Profilin and a nanobody: what one face of the target asks of its binder

The surface to picture is a patch on profilin from Nonomuraea built from both ends of the protein chain. Helical stretches near the start and finish of the sequence supply most of it, with a few loop residues at the very ends. It mixes acidic groups with greasy ones, so a binder has to answer both charge and oil. Profilins are best known as small actin-binding proteins.

The target, profilin: MDVLQHCVDYDVIGSGKFSSAAVIGLDGELLAASEGYAPSPQERHAIVDGFEDLSRVEAAGLKLCGQKFFFISFTGRSLYLKRGPDGAIVVKIKRSIIVAQYVAPIQAPEAGPILESIADELISAGY

The starting binder, a nanobody: DVQLQASGGGSVQAGGSLRLSCVASQNISGINILGWYRQVPGSQRERVALIYKRAIEYAGSVEGRFTISRDNAKNSIYLQMNNLKPEDSAVYYCRAADRNDYWGQGTQVTVSS

This is the structural model for those sequences.
């Protein structure tokens, strides 16, 4: 049984607050993903690079499965992004990066704490 | 606070089996992270087996030989260790984690060739 795939399907998607989610490695490898969600290799590498050089994300946002999300804020480990009424949160933890998207009427104040708590659990479990 | 009591260690010849037990001081049914870890002197503690909610993972070196399980009715976590090898010799620690991180006191496993 795959802990990261369990996290995506049962913790993130199972919360009922996210429409899509993935976990990527710090080398850009896709480690887990919800049904039908697969950011491209270029998109995954842009995420990794964005944590090394935030200015690119601040200026250009991130593309996720072909759709551009604009930078809103960075908490030191978490990128908050928006695309019209919809949003994405990207959280870097010790050995991986969690990517999750939500759609209206869900907003960041509701979605954010859920994903941050999941990130804390993954860190505690050694990820 | 959850207190964990580990037991079941001992000496065994290579190829043998042992079953480790870890009894918690209170109900563990709501605890999402349960595990067994091991440490030899001079090394960092390494994860051997993990229960993460409904998922189970093993270190590659023990996969197929070790089985982690939980019995919520007995507030217990187990590690069944089969086909033991000398390199499995270590102090084994159980772990339970939720908001807080709880560790057992350890139980020595010694596997002779």
């Amino acid at each position: 049984m795959d802990v990261l795939q369990h996290c995506v399907d049962y913790d993130v998607i199972g919360s009922g607050k996210f429409s899509s989610a993935a976990v990527i490695g710090l080398d850009g490898e896709l480690l887990a993903a919800s049904e039908g969600y697969a950011p491209s290799p270029q998109e995954r590498h842009a995420i990794v690079d964005g944590f090394e050089d935030l200015s690119r994300v601040e200026a250009a946002g991130l593309k996720l499965c072909g759709q551009k999300f604009f930078f809103i804020s960075f908490t030191g480990r978490s990128l908050y992004l928006k695309r019209g009424p919809d949003g994405a949160i990207v959280v870097k933890i010790k050995r991986s990066i969690i990517v999750a998207q939500y759609v209206a009427p869900i907003q960041a104040p509701e979605a954010g704490p859920i994903l941050e708590s999941i990130a804390d659990e993954l860190i505690s479990a050694g990820y | 606070d959850v207190q964990l009591q580990a037991s079941g260690g001992g000496s065994v010849q290579a190829g043998g089996s042992l079953r480790l037990s870890c009894v918690a001081s209170q109900n563990i049914s709501g605890i999402n992270i349960l595990g067994w870890y091991r440490q030899v002197p001079g090394s960092q503690r390494e994860r051997v087996a993990l229960i993460y909610k409904r998922a189970i993972e093993y270190a590659g070196s023990v996969e197929g030989r070790f089985t982690i399980s939980r019995d919520n009715a007995k507030n217990s976590i187990y590690l069944q260790m089969n086909n033991l090898k000398p390199e499995d010799s270590a102090v084994y620690y159980c772990r339970a984690a939720d908001r807080n991180d709880y560790w057992g006191q350890g139980t020595q496993v010694t596997v002779s060739s």

The binding outcomes in this talk, like the structures, are computational predictions; they were computed, not measured in any experiment. Residues are counted sequentially along each chain, so the nanobody numbers may differ from standard antibody schemes.

At the start, the binder's second loop did much of the work. Its Tyr52 packed on the target's Val3, Glu121, Leu122 and Ala125 and hydrogen-bonded to Asp11, while its Lys53 paired with the acids Asp11 and Glu121. Around them, Asn32 hydrogen-bonded to Glu121, and Arg95 in the third loop reached Ser124. Each trial below changed the working design, meaning the best binder so far.

Trial 1 combined N32K and Y52W, in the first and second loops. Asn32 had hydrogen-bonded to the target's Glu121, and Tyr52 had the contacts just described. In this model, the pair appeared to leave the binder worse at binding the target, and the working design stood. No dependable placement emerged for the new side chains. A lysine near Glu121 looks sensible on charge, so the contacts do not explain the result.

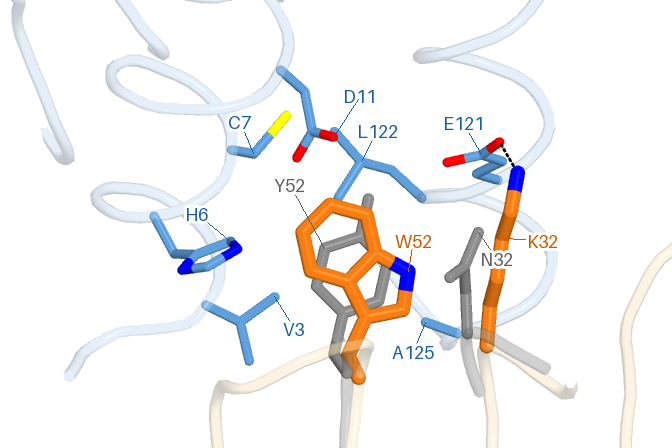
Close-up of Y52W and N32K beside the target's Val3, His6, Cys7, Asp11, Glu121, Leu122 and Ala125, with old side chains gray, new ones orange and target residues blue. Each close-up shows one of several predicted models, with close polar atoms joined by dashes; the description keeps to bonds found in a majority of the models.

Trial 2 paired N32E with L50V. Asn32 held its hydrogen bond to Glu121, and Leu50, in the second loop, only grazed the target's Val3, Ala125 and Tyr127. The variant's affinity for the target was estimated to be far lower than that of the working design, which was kept. The new pose was not reliable, but Glu32 would put a negative charge near the target's own Glu121, a likely source of repulsion.

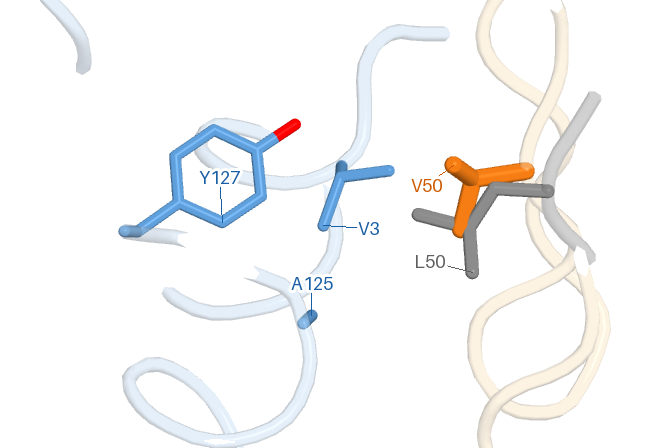
Close-up of L50V with the target's Val3, Ala125 and Tyr127.

Trial 3 brought together N32K, K53R and E57D. Lys53 packed on the target's His6 and Asp11 and formed salt bridges with Asp11 and Glu121. Glu57 packed on Val3, hydrogen-bonded to its backbone and to Tyr127, and sat near the like-charged Asp2. Placed in the working design, the trio was predicted to shift binding unfavorably, and it was dropped. The model gave no trustworthy view of the new contacts, so the cause stayed open.

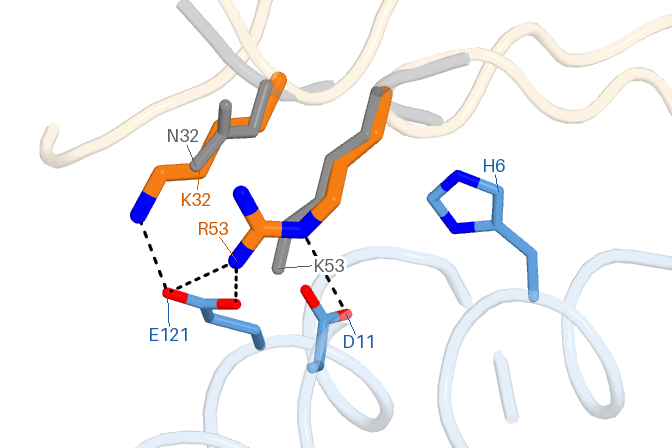
Close-up of K53R and N32K with the target's His6, Asp11 and Glu121.

Trial 4 joined N32K and E57D to I33V. Ile33, in the first loop, had packed on the target's Ser124 and Ala125; Asn32 and Glu57 had the roles already given. Compared with the working design, the variant was predicted to produce much looser binding, and nothing was carried forward. Valine is smaller than isoleucine and may have filled less space, though without a reliable pose that is only a possibility.

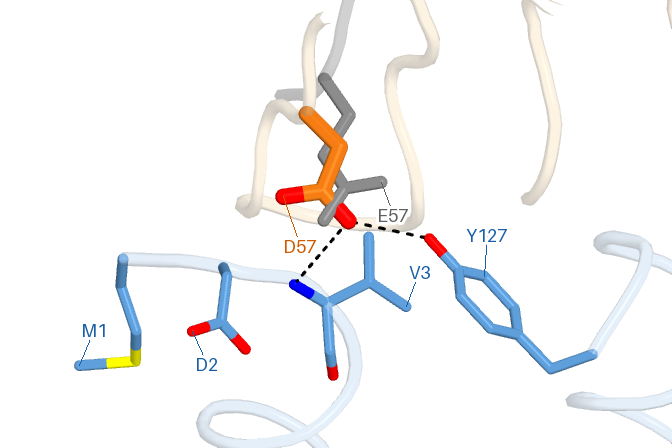
Close-up of E57D with the target's Met1, Asp2, Val3 and Tyr127.

Trial 5 tested I56Y with R95L. Ile56 just brushed the target's Met1, whereas Arg95 hydrogen-bonded to Ser124, both to its side chain and to its backbone. In this model, the two substitutions appeared to leave the binder far worse at binding the target, and the working design was unchanged. Leucine's side chain cannot form such hydrogen bonds, but with an uncertain pose and two changes at once, neither could be singled out.

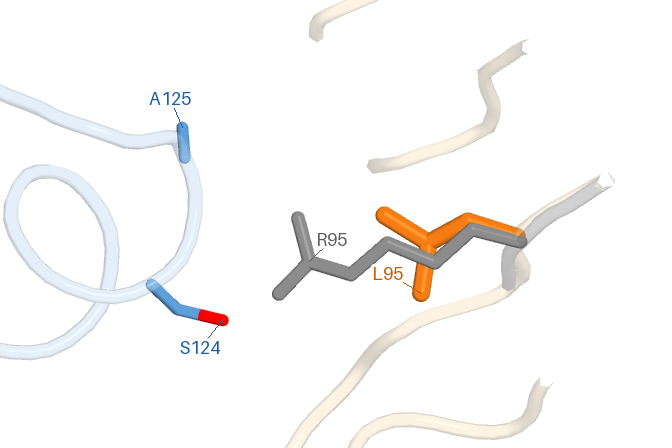
Close-up of R95L, laid onto the earlier design's pose, with the target's Ser124 and Ala125.

Trial 6 made three substitutions: N32K, L50Y and K53S. They replaced the hydrogen bond from Asn32 to Glu121, the light touch of Leu50, and the salt bridges from Lys53 to Asp11 and Glu121. The variant's affinity was estimated to be far lower than that of the working design, which stayed in place. The new arrangement was unclear. Serine carries no charge to offer the target's acids, which may have contributed.

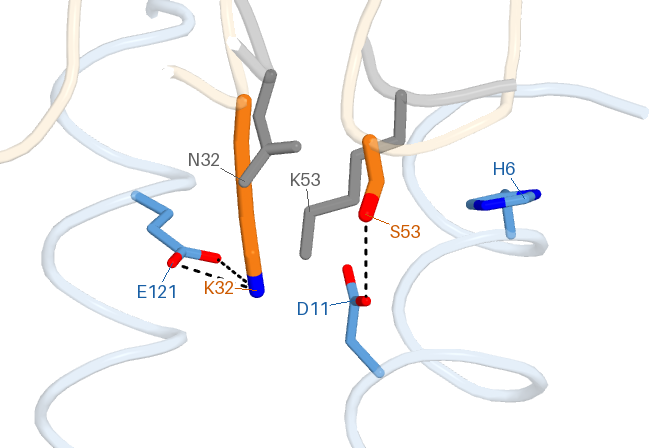
Close-up of K53S and N32K with the target's His6, Asp11 and Glu121.

Trial 7 applied K53R and E57D, leaving Asn32 alone. Lys53 had its salt bridges to Asp11 and Glu121, and Glu57 its contacts with Val3 and Tyr127. Placed in the working design, the pair was predicted to shift binding favorably, so Arg53 and Asp57 were carried forward. Arg53 kept both salt bridges, and Asp57 kept its packing on Val3 and its hydrogen bond to Tyr127. Both charges were preserved while the side chains changed size, which probably suited the site. Trial 3 differed only by adding N32K, so in that setting the lysine at 32 was what spoiled the prediction.

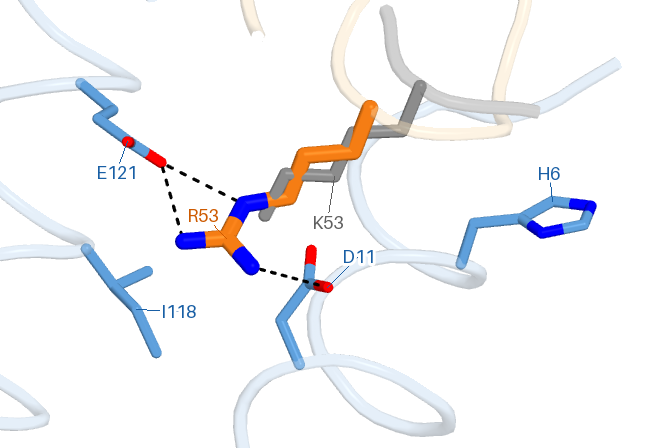
Close-up of K53R with the target's His6, Asp11, Ile118 and Glu121.

Trial 8 put N32K, L50V and D101S into this new working design. Asn32 now both packed on and hydrogen-bonded to Glu121, Leu50 packed on Ala125 and Tyr127, and Asp101, in the third loop, had no steady contact with the target. Compared with the working design, the trio was predicted to produce far looser binding, and it was set aside. The model offered no convincing pose, and the earlier contacts do not single out a culprit.

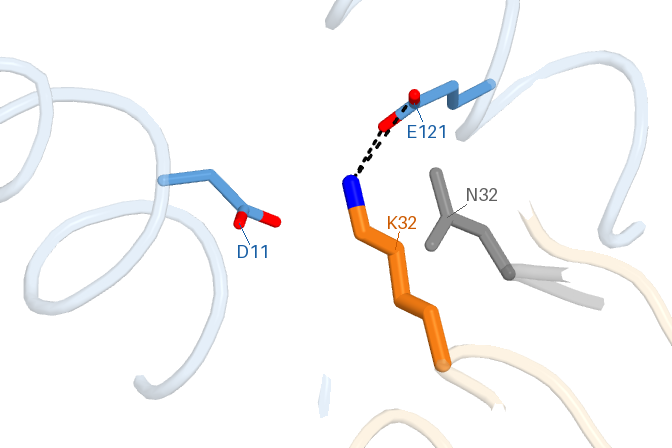
Close-up of N32K with the target's Asp11 and Glu121.

Trial 9 combined N32K with R99G. Asn32 was touching Glu121 as before; Arg99, in the third loop, made no lasting contact with the target. In this model, the variant appeared to leave the binder worse at binding the target, so neither change was kept. Lys32 did form a salt bridge with Glu121, and Gly99 touched nothing. Yet packing was lost elsewhere, by Ile33 and Tyr52 on Glu121 and by Asp57 on Val3, which may have outweighed the new charge pair.

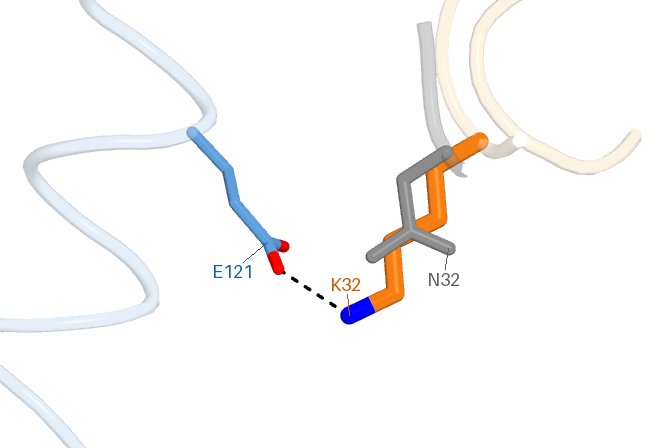
Close-up of N32K with the target's Glu121.

Trial 10 combined Y52W with R99G. Tyr52 was packing on the target's Val3, Glu121 and Leu122 and hydrogen-bonding to Glu121, while Arg99 remained out of contact. The variant's affinity was estimated to be higher than that of the working design, so Trp52 and Gly99 were carried forward. Trp52 kept the earlier contacts and added packing on Cys7, Asp11 and Ile118. Its larger aromatic surface probably suited this partly greasy patch, though the share owed to R99G is unknown.

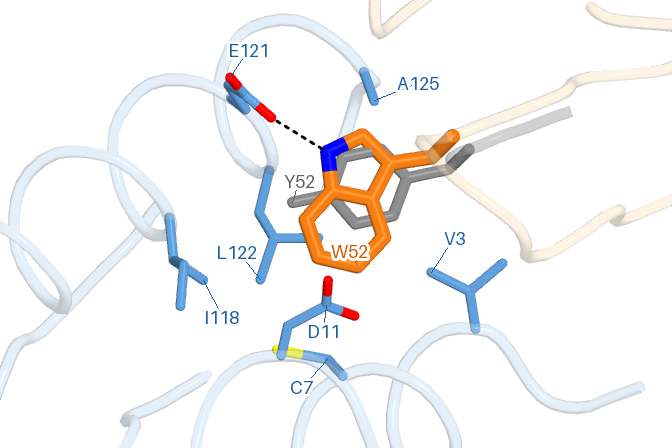
Close-up of Y52W with the target's Val3, Cys7, Asp11, Ile118, Glu121, Leu122 and Ala125.

Trial 11 returned to the trio of trial 8, N32K, L50V and D101S, now alongside Trp52 and Gly99. Asn32 contacted Glu121, Leu50 packed on Ala125 and Tyr127, and Asp101 was still without a partner. Placed in the working design, the three were predicted to shift binding favorably, and Lys32, Val50 and Ser101 were carried forward. Lys32 formed salt bridges with Asp11 and Glu121, a natural match of charge. Val50 made only light contact and Ser101 none. Since the same trio had failed before, its predicted value evidently depended on its surroundings.

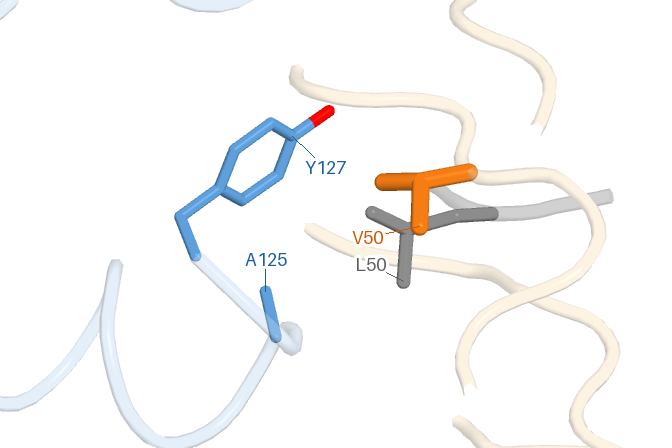
Close-up of L50V with the target's Ala125 and Tyr127.

Trial 12 tried K32F and D57S. Lys32 held its salt bridges to the target's Asp11 and Glu121; Asp57 hydrogen-bonded to Tyr127 and to the backbone of Val3, packed on Val3, and lay near Asp2. Compared with the working design, the pair was predicted to produce far looser binding, and it was rejected. The new pose could not be relied on, but phenylalanine has no charge with which to answer those two acids.

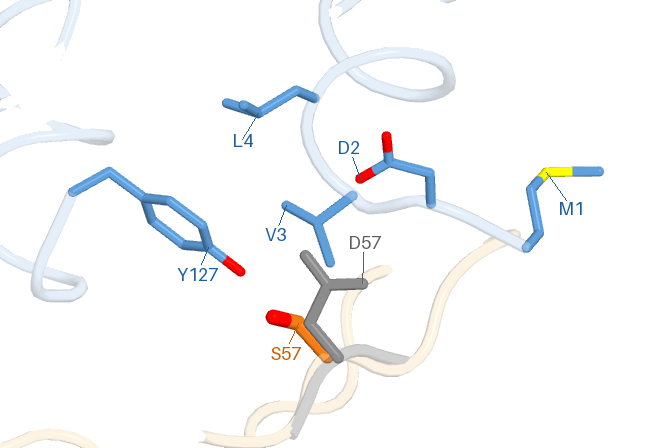
Close-up of D57S, laid onto the earlier design's pose, with the target's Met1, Asp2, Val3, Leu4 and Tyr127.

Trial 13 tested I33W and R54Q. Ile33 was lightly touching Glu121 and Ala125, and Arg54, in the second loop, was doing the same to His6 and Tyr10. In this model, the substitutions appeared to leave the binder far worse at binding the target, and the working design held. Trp33 packed widely, on Val3, Glu121, Leu122, Ala125 and Tyr127, but Trp52 lost its hydrogen bond to Asp11 and its packing on Glu121 and Leu122. The added bulk may have disturbed Trp52. Gln54 made no steady contact.

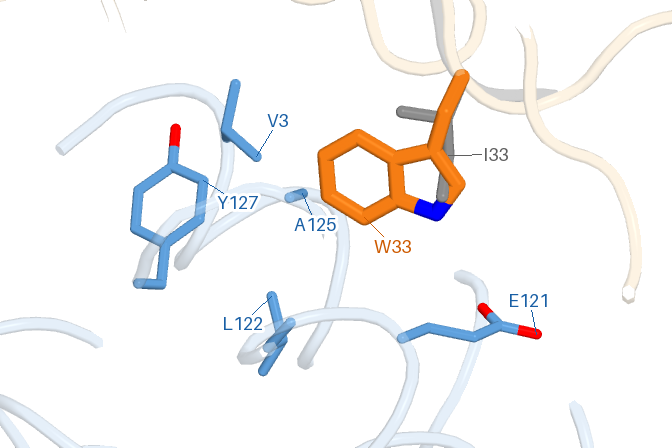
Close-up of I33W with the target's Val3, Glu121, Leu122, Ala125 and Tyr127.

Trial 14 paired W52Y with I56W. Trp52 was packing on the target's Val3, Cys7, Asp11, Glu121, Leu122 and Ala125 and hydrogen-bonding to Asp11; Ile56 merely skimmed Met1 and Val3. The variant's affinity was estimated to be far lower than that of the working design, which was retained. No pose could be trusted, though tyrosine has less aromatic surface to offer than tryptophan.

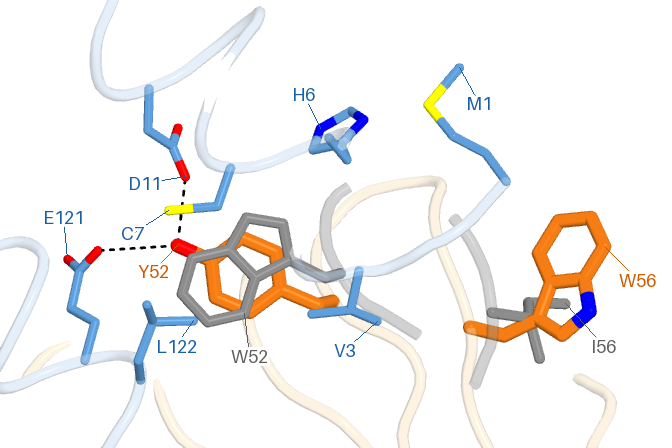
Close-up of W52Y and I56W with the target's Met1, Val3, His6, Cys7, Asp11, Glu121 and Leu122.

Trial 15 paired W52Y with R54I, replacing the broadly packed Trp52 and the Arg54 that lightly touched His6 and Tyr10. Placed in the working design, the two were predicted to shift binding strongly in the unfavorable direction, and they were discarded. Tyr52 kept its hydrogen bond to Asp11 but no longer packed on Glu121 or Ala125. Ile54 gained packing on His6, which evidently did not compensate. The smaller ring at 52 is a plausible reason.

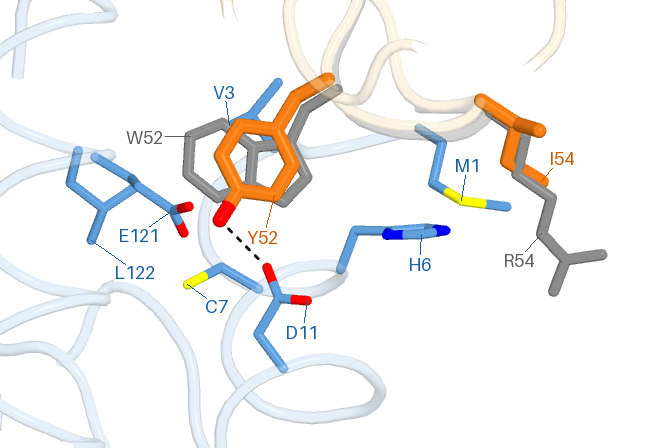
Close-up of W52Y and R54I with the target's Met1, Val3, His6, Cys7, Asp11, Glu121 and Leu122.

Trial 16 paired W52Y with R53K. Besides the tryptophan's contacts, this altered Arg53, which packed on His6 and Tyr10 and formed a salt bridge with Asp11. Compared with the working design, the variant was predicted to produce far looser binding, and it went no further. The modelled pose was too uncertain to read. Lysine keeps the positive charge, so loss of charge is not the explanation.

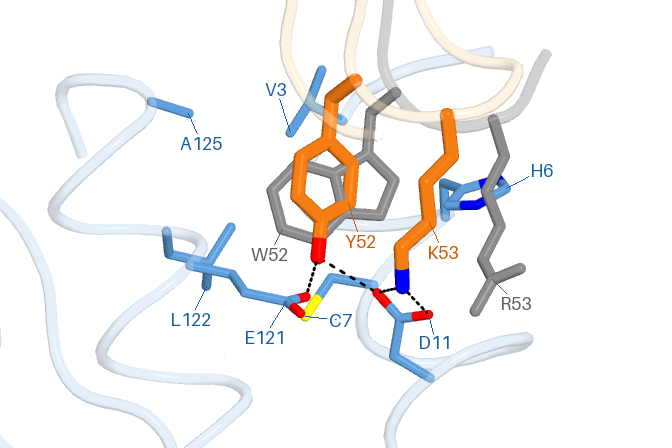
Close-up of W52Y and R53K with the target's Val3, His6, Cys7, Asp11, Glu121, Leu122 and Ala125.

Trial 17 left Trp52 in place and made R53G and R54I. Arg53 had its salt bridge to Asp11 and its packing on His6 and Tyr10; Arg54 touched the same His6 and Tyr10 lightly. In this model, the pair appeared to leave the binder worse at binding the target, and the working design stood. Ile54 packed on His6, but Gly53 barely met it, and Trp52 lost its packing on Cys7. Losing the positive charge beside Asp11 is the likeliest cost.

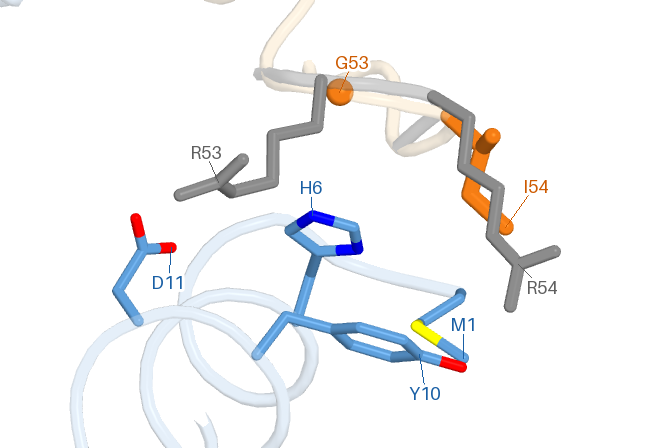
Close-up of R53G and R54I with the target's Met1, His6, Tyr10 and Asp11.

Trial 18 made V50W, W52N and I56Y together. Val50 was grazing Val3, Ala125 and Tyr127, Trp52 had its wide packing and its hydrogen bond to Asp11, and Ile56 lightly touched Met1 and Val3. The variant's affinity was estimated to be far lower than that of the working design, so all three were dropped. Their placement was unresolved, but asparagine is small and polar and cannot replace tryptophan's aromatic surface.

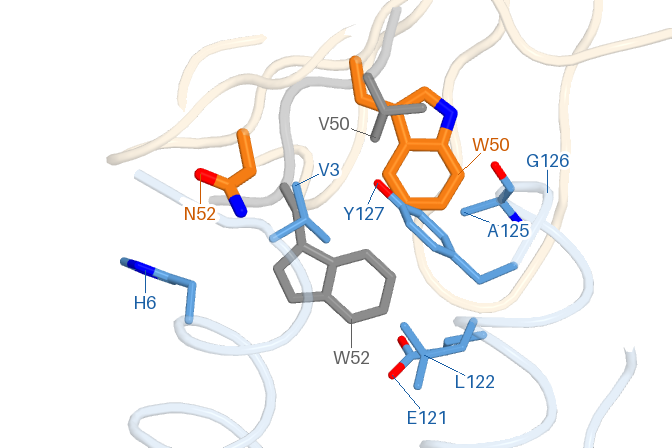
Close-up of W52N and V50W, laid onto the earlier design's pose, with the target's Val3, His6, Glu121, Leu122, Ala125, Gly126 and Tyr127.

Trial 19 combined R54K with R95L. Arg54 was lightly touching His6 and Tyr10, and Arg95 was packing on Ser124 and hydrogen-bonding to it. Placed in the working design, the pair was predicted to shift binding favorably, and Lys54 and Leu95 were adopted. Leu95 packed on Ala125, a sensible match of two nonpolar side chains, while Lys54 still only brushed His6. The two were not tested apart, so the credit is shared.

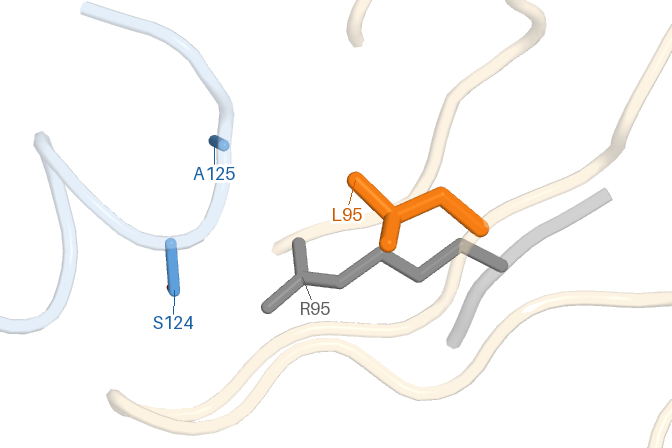
Close-up of R95L with the target's Ser124 and Ala125.

That last variant was the best of the series, and its predicted binding was far better than that of the starting design.

The final binder: DVQLQASGGGSVQAGGSLRLSCVASQNISGIKILGWYRQVPGSQRERVAVIWRKAIDYAGSVEGRFTISRDNAKNSIYLQMNNLKPEDSAVYYCLAADGNSYWGQGTQVTVSS

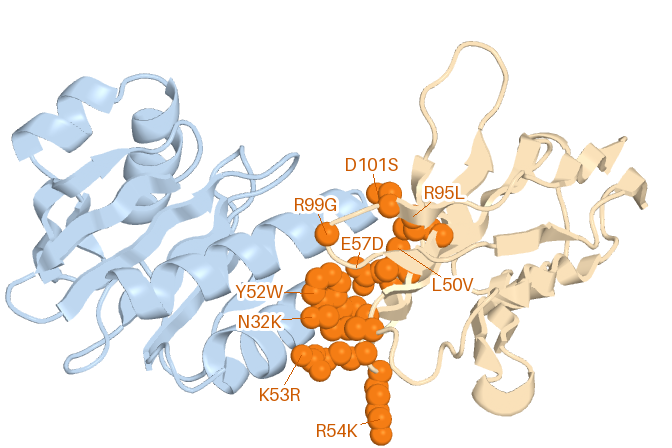
The whole final complex, with the target pale blue, the binder pale orange, and the side chains that differ from the start shown as orange spheres.

What, then, does this target want? The predictions favor a large aromatic side chain at binder position 52, resting on Val3, Cys7 and Leu122 and hydrogen-bonding to Asp11. Tryptophan failed there at first, beside N32K, but was adopted later with R99G. After that, every return to tyrosine, and the one change to asparagine, was predicted to be far worse, though always with other substitutions alongside.

Around it, they favor positive charge facing the target's acids. Arginine at 53 met Asp11, and serine or glycine there accompanied predicted losses. Lysine at 32 met Asp11 and Glu121, but it belonged to a better design only once Trp52 and Gly99 were present. Glutamate and phenylalanine at 32 both came with large predicted losses.

At 57, a short acid seems to fit: aspartate reached Tyr127 and the backbone at the target's first residues, and serine fared badly in its one, shared trial. At 95, leucine suited Ala125 in the final setting, though it had failed at the start beside I56Y.

The predictions advise against bulk at 33, 50 and 56, where tryptophan or tyrosine appeared only in losing combinations. Position 54 touches the target lightly, and lysine served there. The broadest lesson is about context: the same three substitutions failed in one background and helped in another, so a failed change may deserve a second look once its neighbors have changed.